The target is a DUF2508 domain-containing protein from Bacillaceae, possibly just one domain of it: MVEILDEFDEFLERRKQKKELERSIKDDLEADEKFYKKYLERCNHIESLSEEHIKLKDVLEDCFDGKANKALRQRLEKNILLLKGIERSYVILRESIRVRGGWW

The starting binder is a minibinder of 67 residues: SSDEIVFRVILRLQFRIIQAILIIIEILISAGSDDTREIIEEIQEIAGALMPRQSRTESKIEILDEI

Predicted structure:
Amino acid sequence: MVEILDEFDEFLERRKQKKELERSIKDDLEADEKFYKKYLERCNHIESLSEEHIKLKDVLEDCFDGKANKALRQRLEKNILLLKGIERSYVILRESIRVRGGWW
Amino acid sequence: SSDEIVFRVILRLQFRIIQAILIIIEILISAGSDDTREIIEEIQEIAGALMPRQSRTESKIEILDEI
Repeated sequence: MVEILDEFDEFLERRKQKKELERSIKDDLEADEKFYKKYLERCNHIESLSEEHIKLKDVLEDCFDGKANKALRQRLEKNILLLKGIERSYVILRESIRVRGGWW
Repeated sequence: SSDEIVFRVILRLQFRIIQAILIIIEILISAGSDDTREIIEEIQEIAGALMPRQSRTESKIEILDEI
């Protein structure tokens, strides 16, 4: 009898601890949202930087084509692709950060 | 539990964004302008605050799985 009651009390305590831990995790994720919004604000610089790379690449395409011009255009194209990938990741995270509106 | 899976997905997405931001920092350093230095420092400060918080949250999720 006493051992069964002790096992049941331990079960209830673990269940309570689990619920409290789940709430703590949710609170942490909600608090971290502010930090990710600061990251996302910095991503406005990514869009500007991507546009500058594209404009410079277009200017170089109009110039005399040489080895140095080709190397610079290749580097700009690589950076444009990386920046576009980052922009996509930013959009996905922004949409997933809307935790209170539909996540819980 | 079902909430554990959601928590892990959110943490994985957050980690991917931090990794992507490291690429931004590398590109900004390559640009070499004084204007980019302040932006780099701000991003590093934000990432430095976020990394320990994510590690702590991951530890909580691991404990949740054990319970």

The binder lays two helices along a long, mostly helical site. There the target offers hydrophobic side chains such as L21, I25, L29, I86 and L93, the aromatics F35, Y36, Y39, W103 and W104, and charged groups such as E22, D28, D32 and R75. Every structure and effect described here comes from computer prediction, and none has been measured. Each design is compared with the working design, the best one up to that point.

## Position 64

Binder L64, late in the second helix, rests against target K18, L21, E22 and I25. How would binding shift with L64D?

It would likely weaken sharply, and no reliable bound structure emerges. Aspartate probably suits this spot poorly because it replaces a hydrophobic contact with a negative charge near target E22.

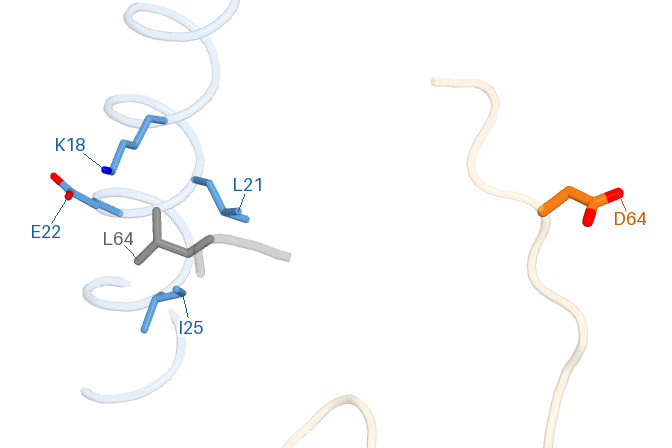
L64D laid onto the earlier pose beside target K18, L21, E22 and I25, with the old side chain gray, the new one orange and target residues blue. Dashes in these pictures mark polar contacts in a single prediction; a bond that most other predictions lack is treated as absent in the text.

## Position 20

Binder A20, in the first helix, touches target I86. What does A20W do to recognition of the target?

Predicted recognition is essentially the same. Tryptophan reaches target S89 and L93 as well as I86, but hydrogen bonds from binder S30 to target R75 and binder T57 to target D28 disappear. The gains and losses may cancel.

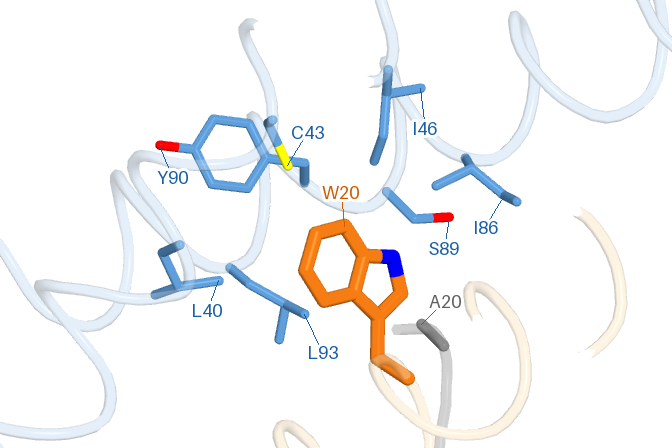
A20W among target residues including I86, S89 and L93.

## Position 60

Binder K60, in the second helix, lies against target L21 and I25, hydrogen-bonds to S24 and forms a salt bridge with D28. Should I expect K60N to boost binding?

No, expect a decline. Asparagine keeps the hydrophobic contacts but loses both polar links, probably because it is shorter and uncharged. Binder T57 also loses its hydrogen bond to target D28.

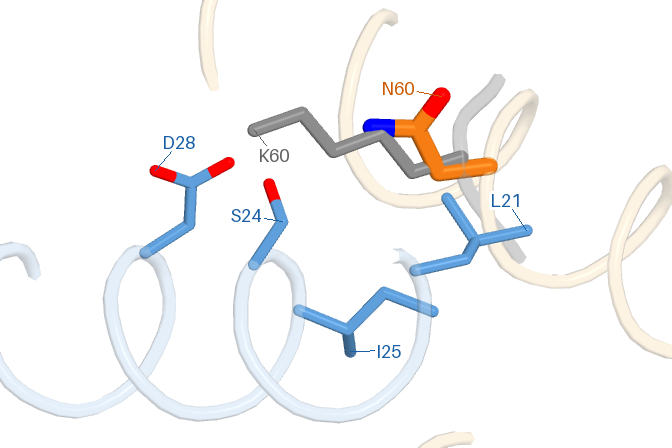
K60N with target L21, S24, I25 and D28.

## Position 47

Binder A47, in the second helix, only grazes target Y39. How would binding respond to A47I?

It would probably not shift. Isoleucine finds no lasting contact with the target, so its added hydrophobic surface seems to go unused.

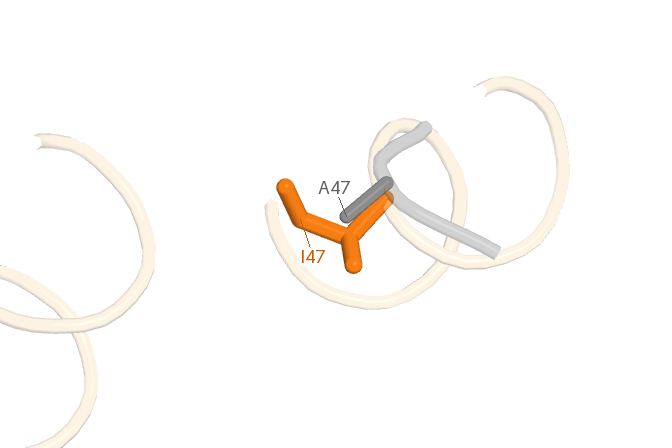
A47I, with the old binder laid onto the new pose and no target residue close enough to draw.

## Position 53

Binder R53, in the second helix, leans on target D32 and F35 and makes a salt bridge with D32. Can you help me understand the effect of R53L on recognition?

Predicted recognition suffers badly, and the binder's placement becomes uncertain. Leucine could offer a hydrophobic surface to target F35 but cannot pair with D32, which suggests that arginine's charge and reach matter.

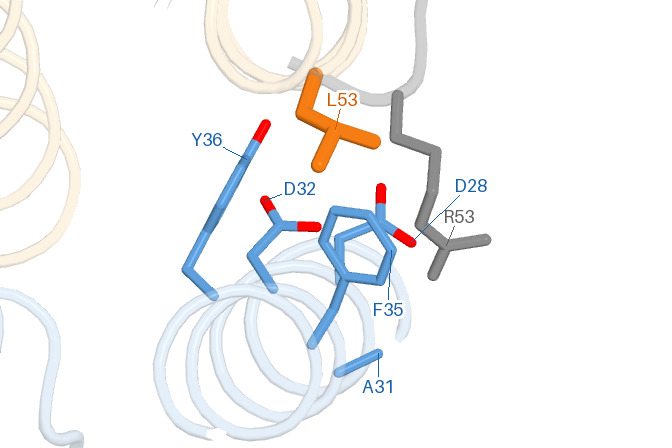
R53L near target D28, D32, F35 and Y36.

## Positions 10 and 30

In the binder's first helix, I10 nestles against target L29, W103 and W104, while S30 hydrogen-bonds to target R75. Is I10N + S30W likely to boost binding?

No, expect a steep decline, with no dependable model of the complex. Asparagine may be too polar for its pocket, and tryptophan may crowd the area around target R75. Their effects cannot be separated.

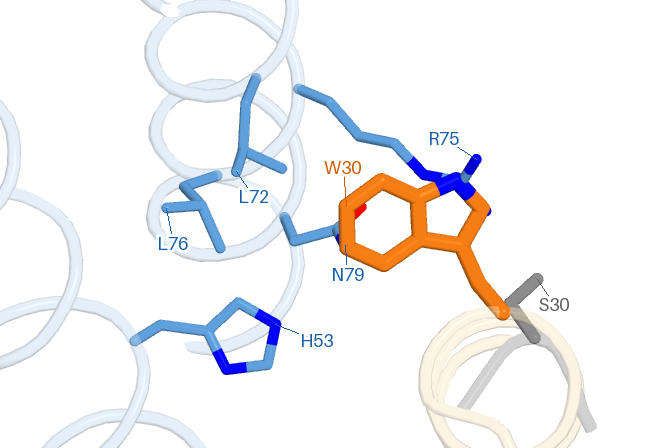
S30W laid onto the earlier pose near target L72, R75 and N79.

## Position 60 again

Binder K60 still spans target L21, S24, I25 and D28. Which way would K60H move binding?

It would likely weaken greatly, and the prediction settles on no clear pose. Histidine is shorter than lysine and mostly uncharged at neutral pH, so, like asparagine, it probably cannot replace the salt bridge to target D28.

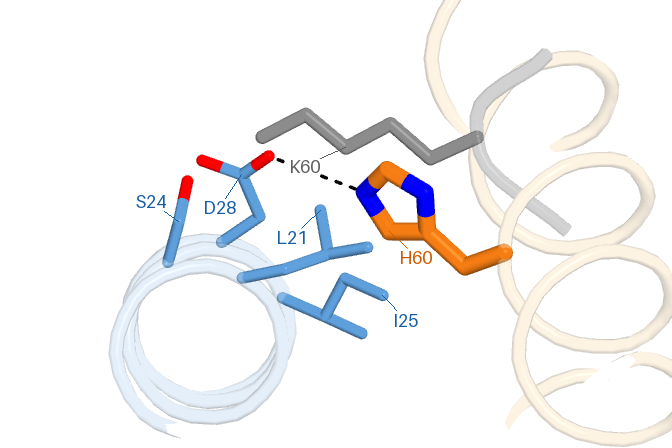
K60H beside target L21, S24, I25 and D28.

## Position 10 alone

Binder I10 sits against target L29, W103 and W104. What does I10L mean for recognition?

Recognition is predicted to suffer, and the bound arrangement is uncertain. Leucine matches isoleucine in size and hydrophobicity but branches farther from the backbone, so this pocket may be sensitive to shape.

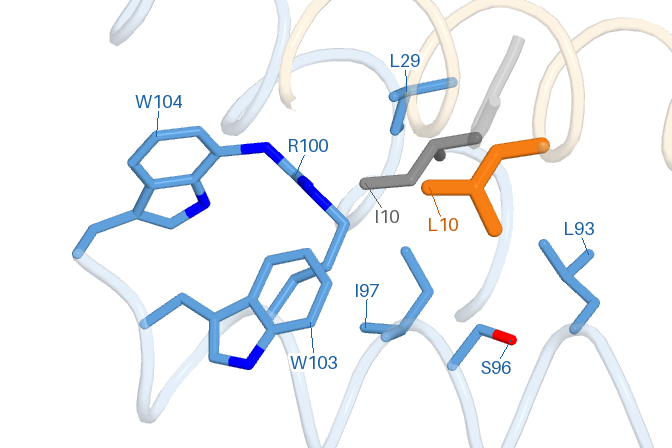
I10L among target residues including L29, L93, W103 and W104.

## Position 11

Binder L11, in the first helix, has no consistent contact with the target. Should I expect a boost from L11Y?

No, expect a large decline, with no trustworthy pose. The contacts do not explain this. The larger ring might disturb the binder's own packing or its approach to the target.

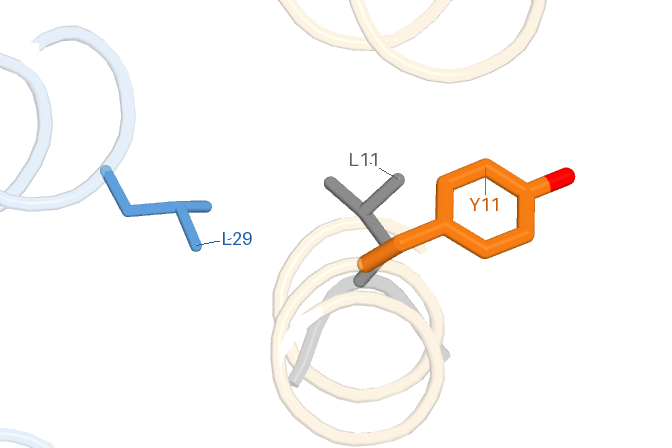
L11Y laid onto the earlier pose near target L29.

## Serine at position 60

Binder K60 pairs with target D28 and S24 while covering L21 and I25. How would binding change with K60S?

It would likely weaken severely, and the binder finds no convincing placement. Serine has neither lysine's charge nor its long hydrocarbon stem. Together with the asparagine and histidine designs, this points to a need for a long, positive side chain.

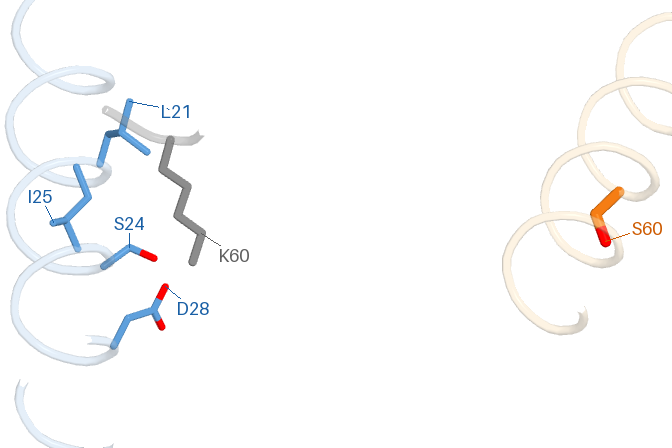
K60S laid onto the earlier pose with target L21, S24, I25 and D28.

## Positions 18 and 64

Binder I18, in the first helix, touches target Y39, and binder L64 meets target K18, L21, E22 and I25. How does I18L + L64N affect recognition?

Predicted recognition drops steeply, leaving no reliable structure to inspect. As with L64D, a polar group at position 64 may spoil a hydrophobic contact, though I18L could also contribute.

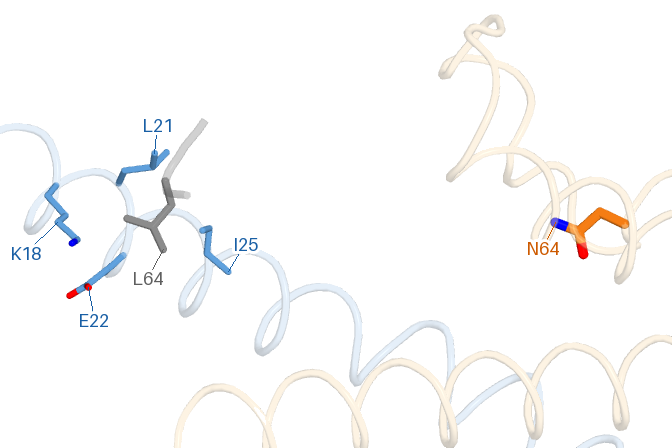
L64N laid onto the earlier pose with target K18, L21, E22 and I25.

## Position 43

Binder I43, in the second helix, presses against target Y39 and R42. Should I expect I43L to strengthen binding?

Yes, a boost is likely, and I43L enters the working design. Leucine itself only brushes target Y39, but binder I24 now reaches that ring and binder V6 reaches target W104. The hydrogen bonds of binder S30 and T57 are lost. The benefit may be indirect, through a resettling of the helices.

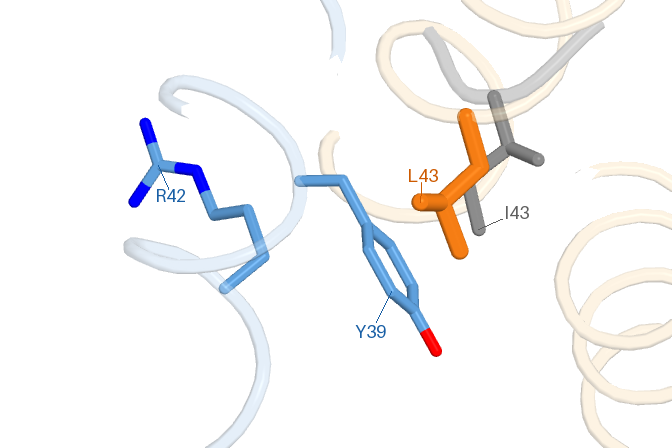
I43L beside target Y39 and R42.

## Positions 27 and 39

Binder I27, in the first helix, contacts target L49, N79 and L83, and binder I39, in the second, contacts target H45. How would binding shift with I27N + I39D?

It would probably strengthen, and both mutations join I43L in the working design. Binder N27 lies against target R75 and hydrogen-bonds to N79, a plausible match for this polar patch. Binder D39 touches target L49 but sits near the like charge of E52. Farther away, binder D3 gains a salt bridge with target R100. Neither mutation can be credited alone.

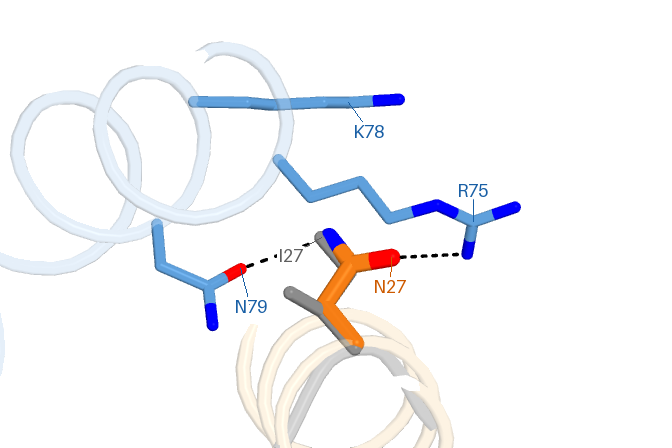
I27N near target R75, K78 and N79, with the old binder laid onto the new pose.

## Position 50

Binder L50, in the second helix, rests on target F35 and Y36. What happens to recognition with L50R?

It is predicted to suffer. Arginine keeps both aromatic contacts and adds a salt bridge to target D32, while binder D3 loses its bridge to target R100. Since binder R53 already pairs with D32, a second charge may not repay the cost of being partly buried.

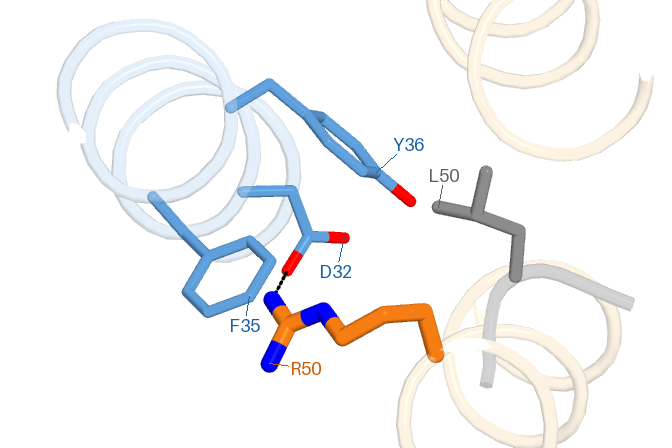
L50R with target D32, F35 and Y36.

## Positions 3 and 17

In the binder's first helix, D3 forms salt bridges with target K26 and R100 while lying near E22, and I17 fits among target Y36, I86, S89 and Y90. Is a boost likely from D3N + I17V?

No, expect a large decline. Binder N3 loses both bridges and only skims target E22. Binder V17 trades its former partners for target Y39. Lost charge pairing, poorer pocket filling or both could be responsible.

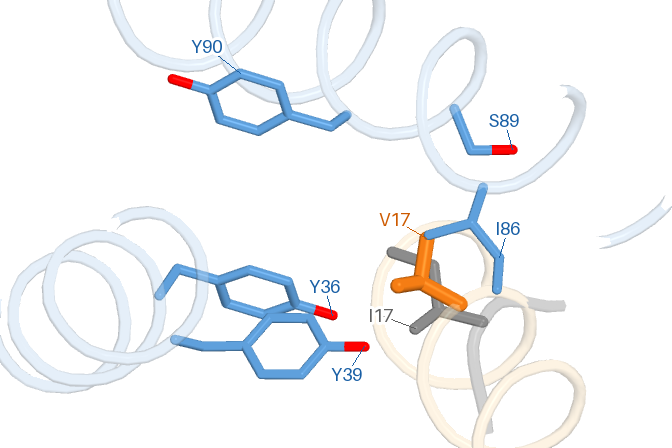
I17V among target Y36, Y39, I86, S89 and Y90.

## Position 14

Binder Q14, in the first helix, hydrogen-bonds to target D32 and touches Y36 and L93. How would binding respond to Q14N?

It would likely weaken. Asparagine hydrogen-bonds to both target D32 and Y36 but no longer reaches L93, and binder R53 stops packing against target D32. The shorter side chain may make its bonds at the expense of the surrounding fit.

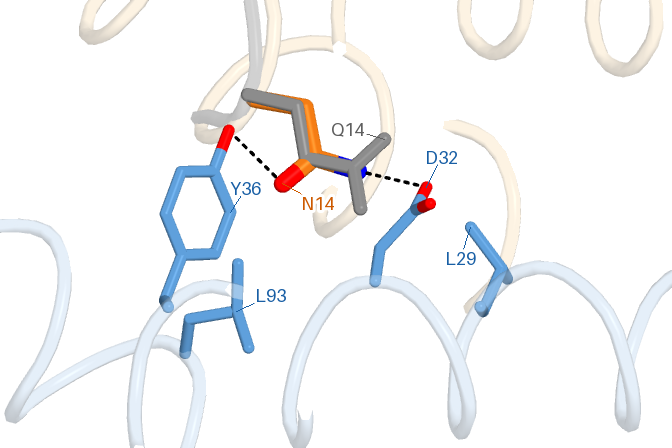
Q14N with target L29, D32, Y36 and L93.

## Position 7

Binder F7, in the first helix, is surrounded by target E22, I25, K26, L29 and W103. Can you explain the effect of F7Y on recognition?

Predicted recognition suffers. Tyrosine keeps target I25, K26 and L29 but exchanges E22 and W103 for W104, and binder R56 loses a salt bridge to target D28. The added hydroxyl may be awkward to house in this largely hydrophobic pocket.

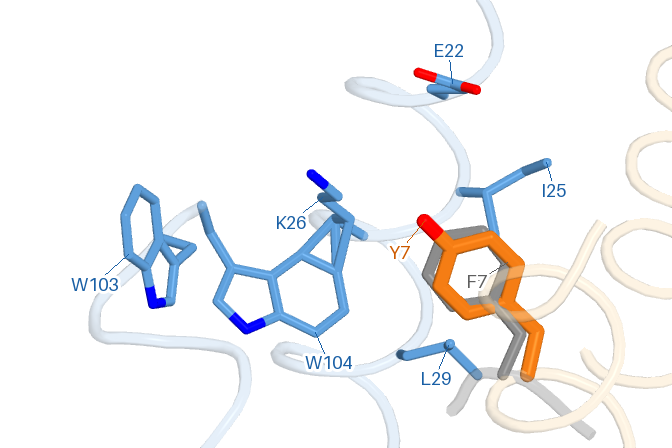
F7Y among target E22, I25, K26, L29, W103 and W104.

## Position 33

Binder S33, in the loop between the helices, makes only glancing contact with target L56. Should I expect S33E to boost binding?

Yes, a boost is likely, and the working design takes on S33E. Glutamate has no stable partner on the target, and binder D3 loses its bridge to target R100, so the contacts do not account for the gain. An effect on loop shape or overall charge is possible.

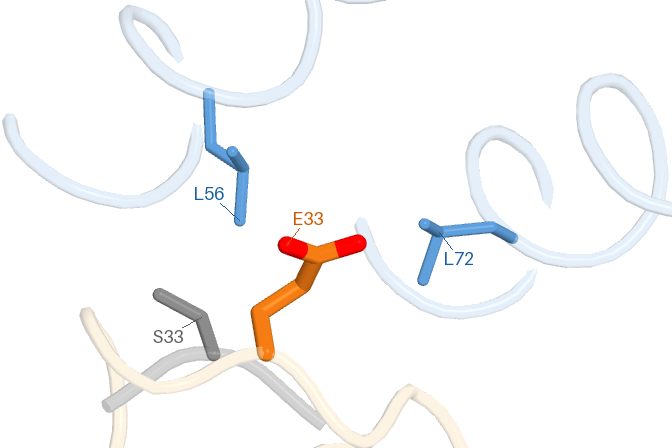
S33E near target L56 and L72.

## Position 35

Binder D35, early in the second helix, makes no lasting contact with the target. How would binding shift with D35S?

It would probably stay about the same, so D35 remains. Serine just grazes target L56, and this peripheral position seems to tolerate either side chain.

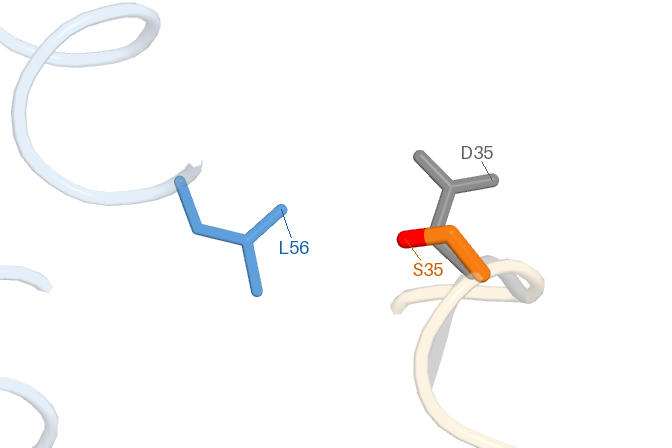
D35S near target L56.

## What the target wants

The best design carries I27N + S33E + I39D + I43L: SSDEIVFRVILRLQFRIIQAILIIIENLISAGEDDTREDIEELQEIAGALMPRQSRTESKIEILDEI

Its interface is confidently modelled, and it is predicted to bind far better than the starting binder.

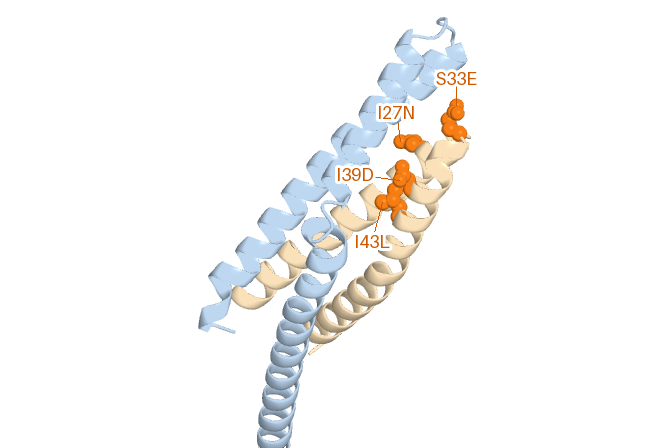
The final complex, with the target pale blue, the binder pale orange and side chains that differ from the start as orange spheres.

On the binder's first helix, the predictions favor closely fitted hydrophobic side chains: phenylalanine at 7 against target I25 and L29, and isoleucine at 10 against target L29 and L93. Isoleucine at 17, between target Y36 and Y90, probably belongs with them, though it was changed only in a pair. At 14, glutamine is preferred to asparagine for meeting target D32 and Y36.

On the second helix, they favor long, positive side chains facing the target's acids, with binder R53 at target D32 and binder K60 at target D28. Leucine suits position 50, against target F35 and Y36, and position 64, against target L21. They also favor leucine at 43, glutamate at 33 and the pairing of N27 with D39, although the reasons are less clear.

The predictions argue against removing the charges at binder positions 53 and 60, making 64 polar, or placing arginine at 50 or tyrosine at 11. Extra bulk at 20 or 47 brings no predicted gain, and even mild swaps at 7, 10 and 14 are predicted to cost binding.